# Shaping a minibinder against a nucleotidyltransferase family protein

The starting design is a 64-residue, three-helix minibinder, seated on a largely helical surface of a nucleotidyltransferase family protein from Mediterraneibacter glycyrrhizinilyticus.

Target sequence: MYRYNAAYKEINDVSLVRMKMAVEYIDRYDIIIIDLCYLMSDIKRKGAAMIVSGKNSPKVRKIYKERSEKAIEYARRQIEESPVAPYVSKLYLYGSCVREEQTYQSDVDLMLELKPTFDINRLRDEIILLKSRVNPGQLDMPEVDLKVVIGDEWKNEHTLYFENIKKEGRDIWQDK

Starting design: QSPLETLKIMAENAPPGDVVAYAIDQIVYLLEKARETDDPEEARKYLQQARQIAKEFRRYLDSQ

A model of the two together, with the target as the first chain:
């Protein structure tokens, strides 16, 4: 609880700085900006309140699911439009999104399995670019964490990471 | 569904941390859109939407 409240205050302070920087660039809308600055001062004063995790209602579940589905669709489209697409064998969704337990702040967890024919020596930079492109920093979508493996030998690995994907991972490459 | 309607739903149904994160994200996004647009009427619409979110968020904070 104490560390959660401290981390929460740091996030709010960073967001306040970002807002003030954006507002200072827009000189012609002073009334609206003054209201926002006043409201952010109130948020800073009240941000020390303890925040307790709670269960999500069906209405909130729909909001979080639609938010993550937008990011999943965007990521799939970025992969389809990349030079990596001919080499895609599977695209696994795992983690909170596949379990339908995501919150507003949850990342989307993806693992891209490429065919063994993928030429890493020629196409390494395309993987680096793709990891960036699936996560464009849009505030209306969660962040996407894209991991990449070549071939299917990962299935022989017994790390917790790979075992979780074998247990719960869903291939979404062929979805629609 | 508008960001204002989403905020109202979350205020009644979501943990406070998610409500705060959503409200701040939407205000920042709308301010950035207003700064990026060249059309004054469109910029004004973004700023008015940000103001509406901020007013609803203040209402939420007052109720906490």
């Amino acid at each position: 609880m104490y560390r959660y409240n401290a981390a929460y205050k740091e996030i709010n302070d960073v967001s306040l700085v970002r807002m003030k920087m954006a507002v200072e660039y827009i000189d012609r809308y002073d009334i609206i900006i003054i209201d926002l600055c006043y409201l952010m001062s109130d948020i800073k004063r009240k941000g020390a309140a303890m925040i307790v995790s709670g269960k999500n209602s069906p209405k909130v579940r729909k909001i979080y699911k639609e938010r993550s589905e937008k990011a999943i669709e965007y990521a799939r489209r970025q992969i389809e439009e990349s030079p990596v697409a001919p080499y895609v064998s599977k695209l696994y969704l795992y983690g909170s999104c596949v379990r339908e337990e995501q919150t507003y702040q949850s990342d989307v967890d993806l693992m891209l399995e490429l065919k063994p024919t993928f030429d890493i020596n020629r196409l390494r930079d395309e993987i680096i670019l793709l990891k960036s492109r699936v996560n464009p920093g849009q505030l209306d979508m969660p962040e996407v964490d894209l991991k990449v493996v070549i071939g299917d030998e990962w299935k022989n690995e017994h790390t917790l990471y790979f075992e979780n994907i074998k247990k719960e991972g869903r291939d979404i490459w062929q979805d629609k | 569904q508008s960001p204002l309607e989403t905020l109202k739903i979350m205020a009644e149904n979501a943990p406070p941390g998610d409500v705060v994160a959503y409200a701040i994200d939407q205000i920042v996004y709308l301010l950035e859109k207003a700064r990026e647009t060249d059309d004054p009427e469109e910029a004004r619409k973004y700023l008015q939407q940000a103001r509406q979110i901020a007013k609803e968020f203040r209402r939420y904070l007052d109720s906490q």

Binder helix 1 lies against target K59, I63 and Y64. Helix 2 runs from target Y104 past M19 to Y25, and helix 3 covers target L39 and I43, with salt bridges to D35 and K46.

All structures here are computed, and effects on binding are inferred from those models rather than measured. Edits always name binder residues, and each mutant is built on and compared with the running best, initially the starting design.

## Mutant 1: N13E/F57L

Binder N13 hydrogen-bonds to target S57 and touches V60; binder F57 rests on target I43. What do an added charge and a smaller hydrophobe do?

Prediction: Affinity rises, and both edits are carried forward. In a shifted pose, E13 keeps the hydrogen bond and forms a salt bridge with target K59, while L57 meets target L39. The charge pair plausibly helps, though neither edit is tested alone.

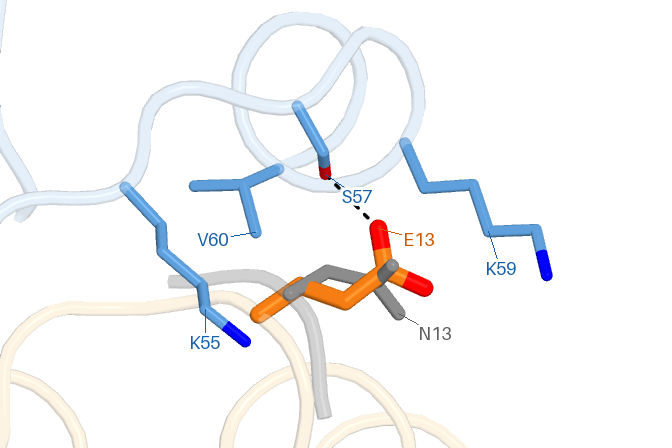
N13E beside target S57, K59 and V60, with the old side chain gray, the new one orange and target residues blue. Throughout, dashed lines are the polar contacts of just the one model drawn; the text counts only contacts that most of the models share.

## Mutant 2: G17S/R51M

Binder G17, starting helix 2, grazes target Y8 and I11. In helix 3, R51 lies on target I31 and I32 and pairs with D35. Can methionine stand in for arginine?

Prediction: Affinity falls sharply, with no reliable placement of the binder. Methionine cannot form the salt bridge, a possible cause, though G17S may contribute.

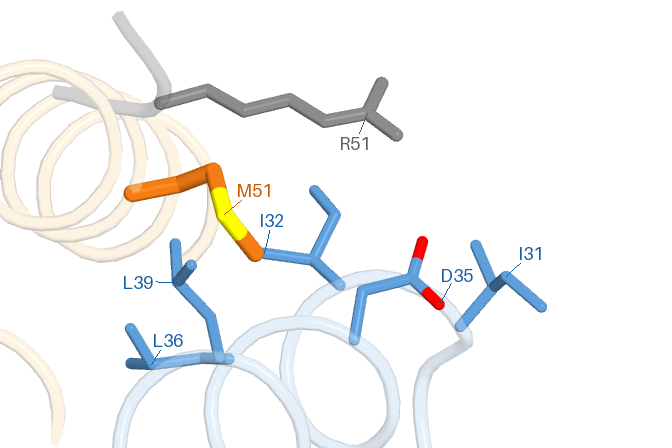
R51M near target I31, I32 and D35.

## Mutant 3: E13R/R35I

Binder E13 engages target S57 and K59, and binder R35 leans on target Y25. What follows from reversing one charge and removing another?

Prediction: A large fall in affinity follows, and the pose is uncertain. Arginine beside target K59 would turn attraction into repulsion, although R35I clouds the attribution.

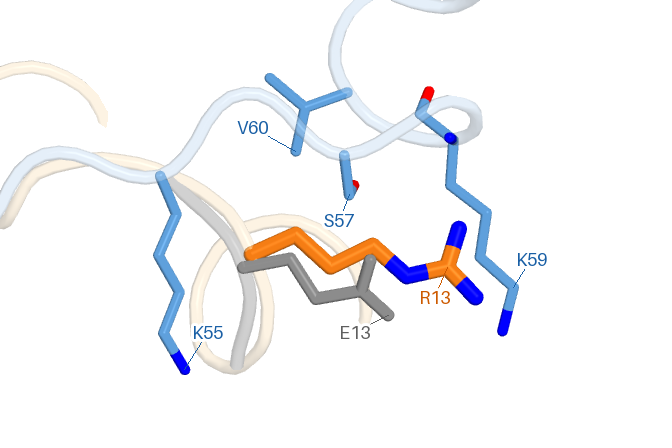
E13R laid onto the earlier pose, near target S57 and K59.

## Mutant 4: A14L/I24L/R51H

Binder A14, in the first loop, touches target V60; I24 contacts target S15 and I43; R51 pairs with target D35. How do these three replacements fare?

Prediction: Affinity falls, and the binder sits differently. L14 adds target I63 and Y104, L24 moves to target R3 and Y4, and H51 hydrogen-bonds to target D35 without the salt bridge. The new contacts apparently fail to compensate for the old arrangement.

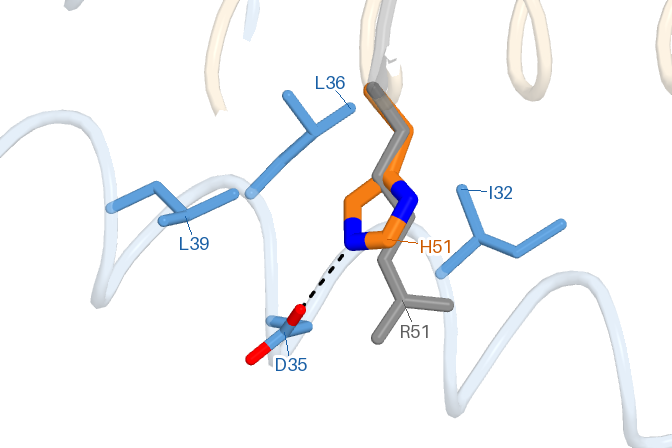
R51H near target I32, D35 and L36, with the old binder laid onto the new pose.

## Mutant 5: D18N

Early in helix 2, binder D18 hydrogen-bonds to target Y64 and touches Y104. Is an amide of the same size equivalent?

Prediction: Affinity falls steeply, leaving no dependable pose. This single edit suggests that the site needs a carboxylate, a stronger acceptor for a tyrosine hydroxyl.

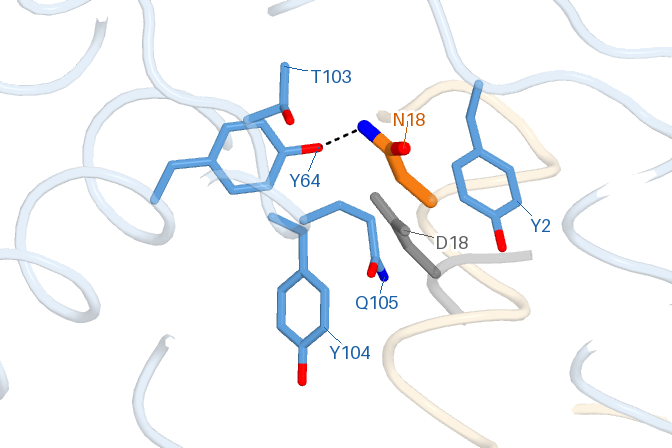
D18N near target Y64, Y104 and Q105.

## Mutant 6: T6I/L31V

Binder T6 touches target I63, while L31, in helix 2, nestles among target A22, I26 and L36. Do isoleucine and valine suit these spots?

Prediction: Affinity falls as the pose shifts. I6 retains target I63, but V31 trades the three-residue patch for target M19. Valine may be too short to fill it.

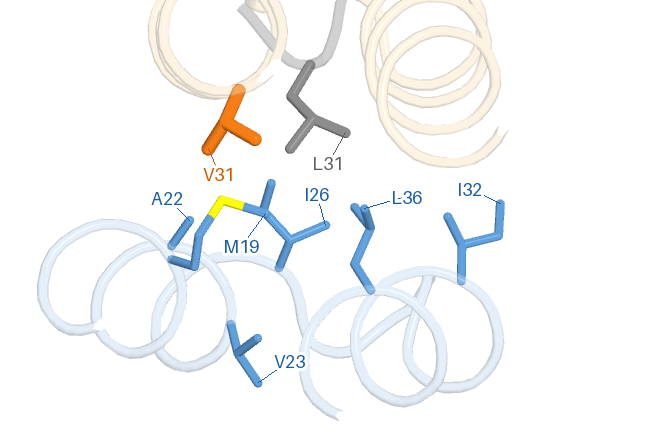
L31V among target M19, A22, I26 and L36.

## Mutant 7: V28T

Midway along helix 2, binder V28 contacts target M19, A22 and L139. Does swapping a methyl for a hydroxyl matter?

Prediction: The swap makes affinity fall. T28 keeps target L139 and meets R18, but leaves M19 and A22. That greasy patch probably offers the hydroxyl little in return for shedding water.

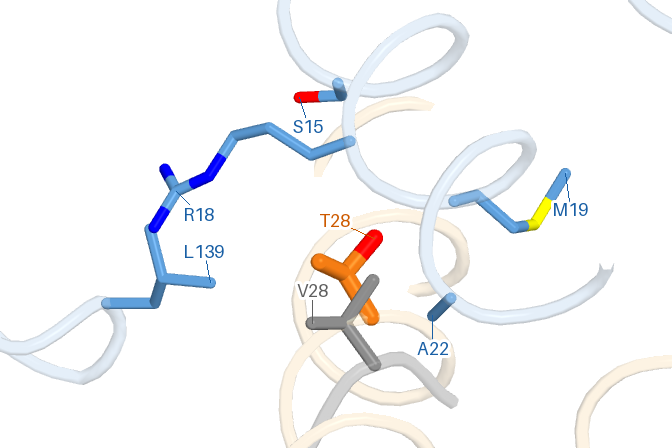
V28T near target R18, M19, A22 and L139.

## Mutant 8: E12Q/D25E/L61S

Binder E12 has no steady partner. D25 pairs with target R18 and hydrogen-bonds to Y104, while binder L61 lies against target D42 and I43. What comes of a neutral amide, a longer acid and a small alcohol?

Prediction: Affinity falls, and the binder's placement is doubtful. The extra methylene could misalign the acid, or serine could leave target I43 uncovered.

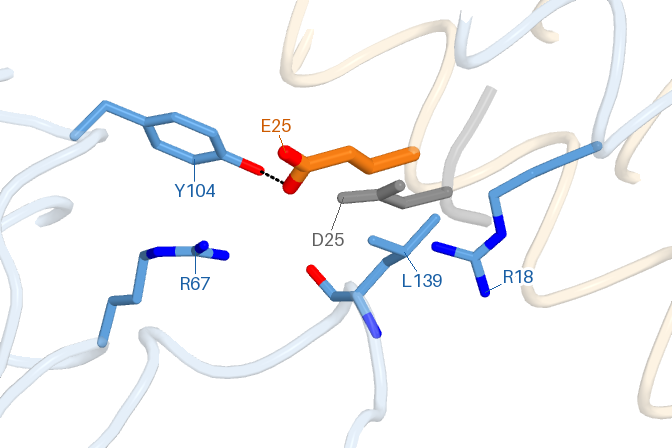
D25E near target R18 and Y104.

## Mutant 9: E12K/D18Q/R51H

Binder E12 lacks a regular contact, D18 bonds to target Y64, and R51 to target D35. How does changing all three charges play out?

Prediction: Affinity falls a long way, and no trustworthy pose emerges. Losing the carboxylate at 18 could suffice, judging by D18N, though the other edits may add to it.

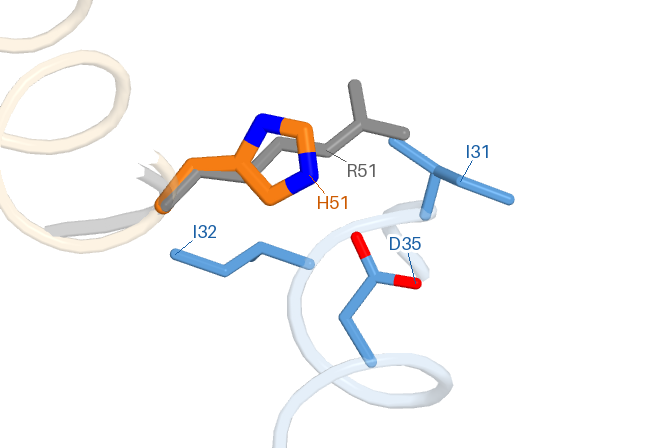
R51H laid onto the earlier pose, near target I31, I32 and D35.

## Mutant 10: A14F/Y29F/R58A

Binder A14 touches target V60, Y29 touches target L139, and R58 lies on target L39 while pairing with D42. What does a more hydrophobic trio bring?

Prediction: It brings a steep fall in affinity and an unresolved pose. Alanine forfeits the salt bridge, and phenylalanine may crowd the loop at 14; these effects cannot be separated.

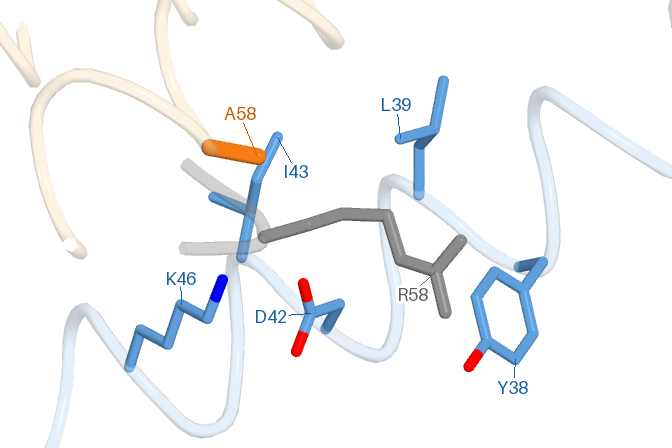
R58A near target L39 and D42.

## Mutant 11: A21D

Binder A21, in helix 2, sits against target Y104. What happens with an acid here?

Prediction: Affinity falls, although D21 gains a hydrogen bond to target Q105. Binder V20, R51 and L61 each lose a contact. Partly burying a charge may cost more than the bond repays.

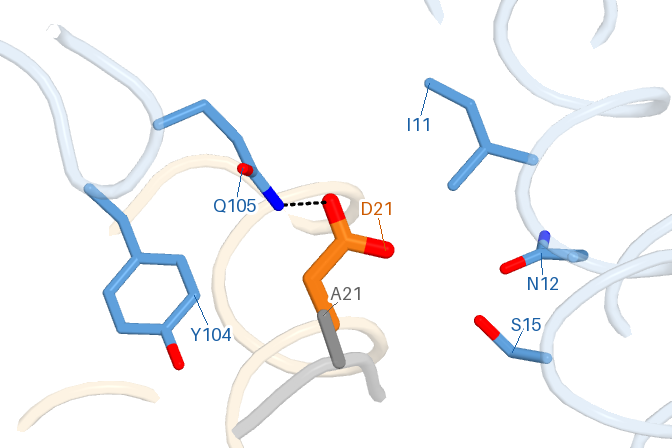
A21D beside target Y104 and Q105.

## Mutant 12: I27F/R35V

In helix 2, binder I27 contacts target M19 and L36, and R35 contacts target Y25. What does enlarging one and shortening the other do?

Prediction: The pose shifts and affinity falls. F27 exchanges target M19 for M40, V35 finds no steady partner, and binder R51 leaves target I31 and I32. The ring may displace the helix, or valine may lack reach.

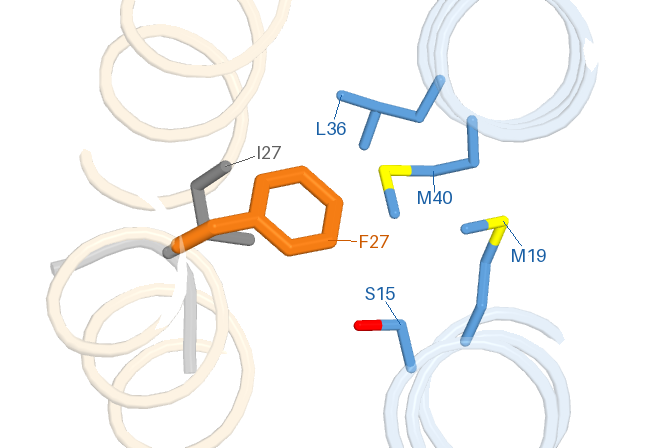
I27F near target M19, L36 and M40, with the old binder laid onto the new pose.

## Mutant 13: A21G/E32Q

Binder A21 meets target Y104, while E32 has no consistent contact. What is the effect of removing a methyl and a charge?

Prediction: Affinity falls. G21 only brushes target Y104, as Q32 does target L139. Glycine probably sacrifices both packing and helix stability, although it is not tested alone.

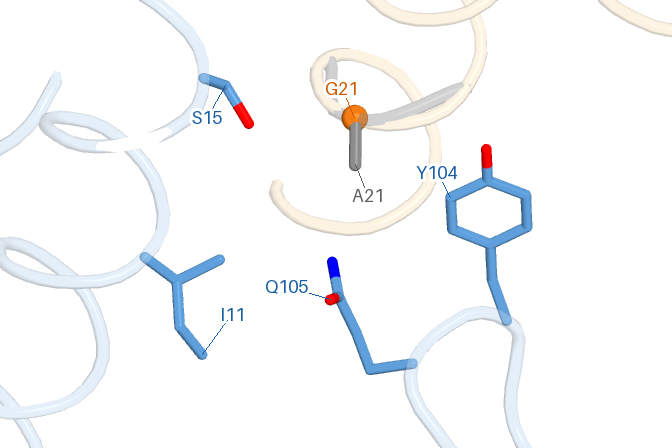
A21G beside target Y104 and Q105.

## Mutant 14: E13K/I27L

Binder E13 pairs with target K59, and I27 touches target M19 and L36. Are lysine and leucine tolerated?

Prediction: Affinity falls heavily, without a credible pose. As with E13R, a positive charge near target K59 is the suspect, but again a second edit accompanies it.

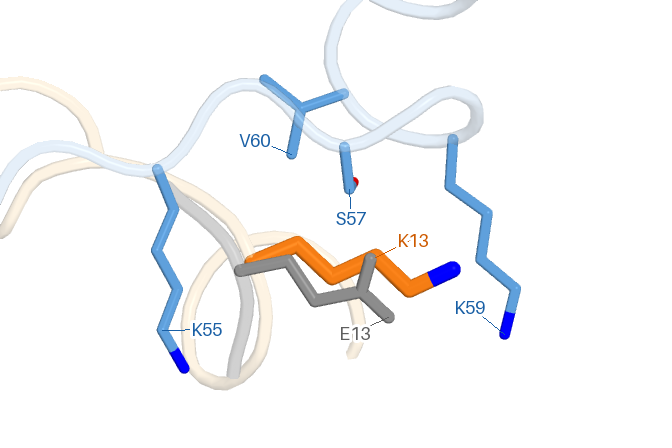
E13K laid onto the earlier pose, near target S57 and K59.

## Mutant 15: Q26A

Binder Q26, in helix 2, makes no lasting target contact. Does trimming it change anything?

Prediction: Affinity rises, and this mutant becomes the running best. A26 meets target L139, as do binder P3 and Y22, while binder Y29 hydrogen-bonds to target Q138. Although binder T6 and V20 lose contacts, the smaller side chain seems to let this target loop settle closer.

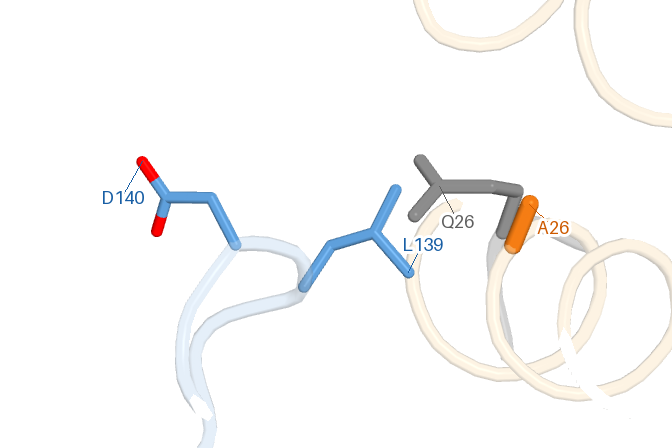
Q26A near target L139 and D140.

## Mutant 16: Y29V/R35W

Binder Y29 bonds to target Q138 and touches L139; R35 rests on target Y25. What if the aromatic ring moves from 29 to 35?

Prediction: The fall in affinity is large, and the pose shifts. W35 keeps target Y25, but V29 scarcely reaches target L139. Binder P3 and Y22 also leave it, and E13 loses its salt bridge. Tyrosine may have been anchoring that loop, though tryptophan could share responsibility.

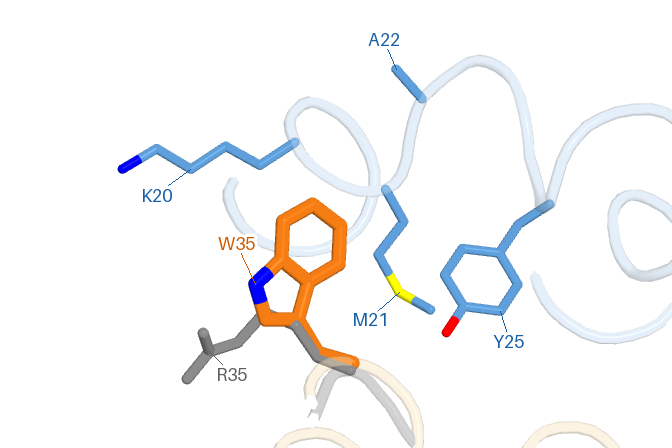
R35W near target A22 and Y25, with the old binder laid onto the new pose.

## Mutant 17: M10L/G17Q

Binder M10, in helix 1, contacts target Y64 and Y104, while G17 skims target Y8, M50, V52 and Q105. How do leucine and glutamine compare?

Prediction: Affinity rises, so both edits stay. L10 turns to target V60, Q17 rests on target V52, and binder V20 regains target I43. Glutamine may fill space that glycine left empty, but the credit cannot be divided.

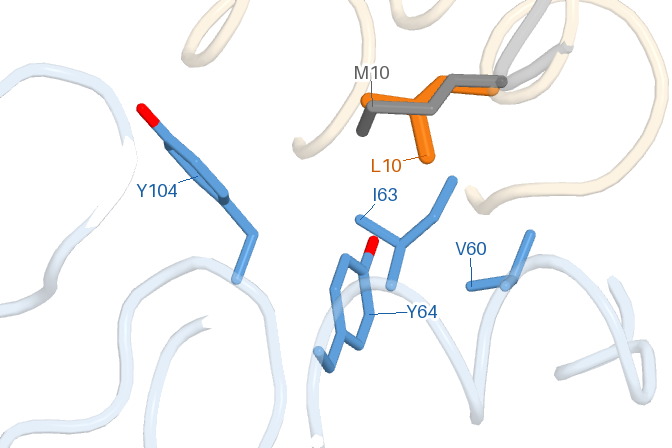
M10L among target V60, Y64 and Y104.

## Mutant 18: T6I/L7M/V20I

Binder T6 and L7 currently have no steady partners, and V20, in helix 2, touches target I43. What do these three hydrophobic replacements do?

Prediction: Affinity rises, and all three are kept. I20 reaches target M50, I6 grazes target I63, and M7 still lacks a regular contact. Binder R58 gains a hydrogen bond to the backbone of target D35. Extra reach at 20 is a plausible contributor, though it is not isolated.

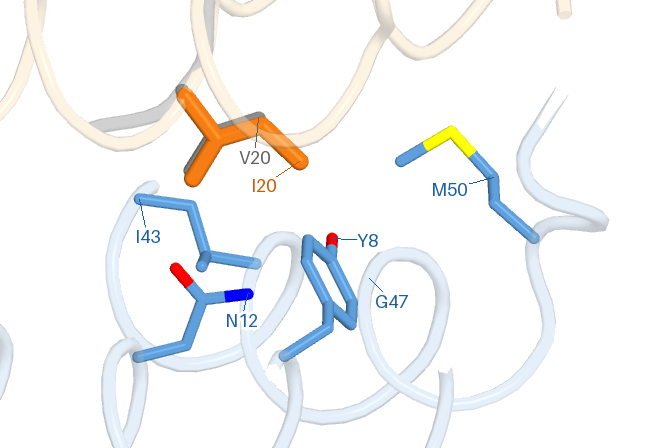
V20I near target I43 and M50.

## What this target wants

Mutant 18 is the overall best, carrying T6I/L7M/M10L/N13E/G17Q/V20I/Q26A/F57L, with a confidently modelled interface and predicted affinity far above the start.

Final design: QSPLEIMKILAEEAPPQDVIAYAIDAIVYLLEKARETDDPEEARKYLQQARQIAKELRRYLDSQ

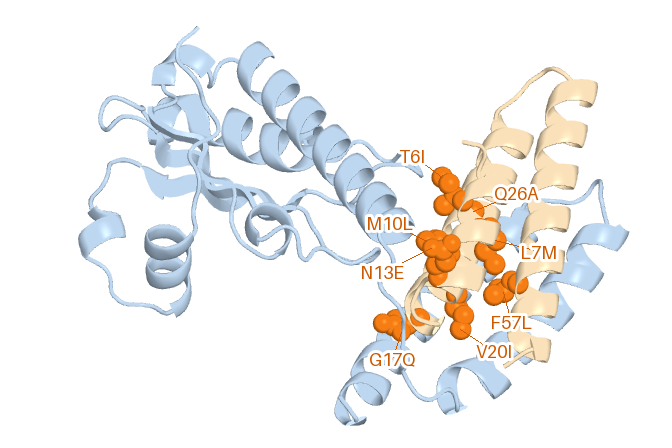
The final complex, with the target pale blue, the binder pale orange and side chains differing from the start as orange spheres.

The predictions favor a hydrophobic stripe along helix 2: binder I20 on target M50, and binder I24, I27, V28 and L31 across target M19, A22, L36 and I43. Binder L10 covers target V60, while L57 and L61 cover target L39 and I43. Alanine suits binder positions 21 and 26, against target Y104 and L139, with binder Y29 bonding to target Q138.

Around this core, they favor matched polar partners: binder D18 with target Y64, E13 with target K59, D25 with target R18, R51 with target D35, and R58 with target D42.

The clearest predicted penalties, from single edits, warn against neutralizing binder D18, putting a hydroxyl at 28 or placing an acid at 21. Combined edits suggest, less firmly, avoiding positive charge at 13, bulk at 14, shorter side chains at 29 and 31, and loss of the arginines at 35, 51 and 58.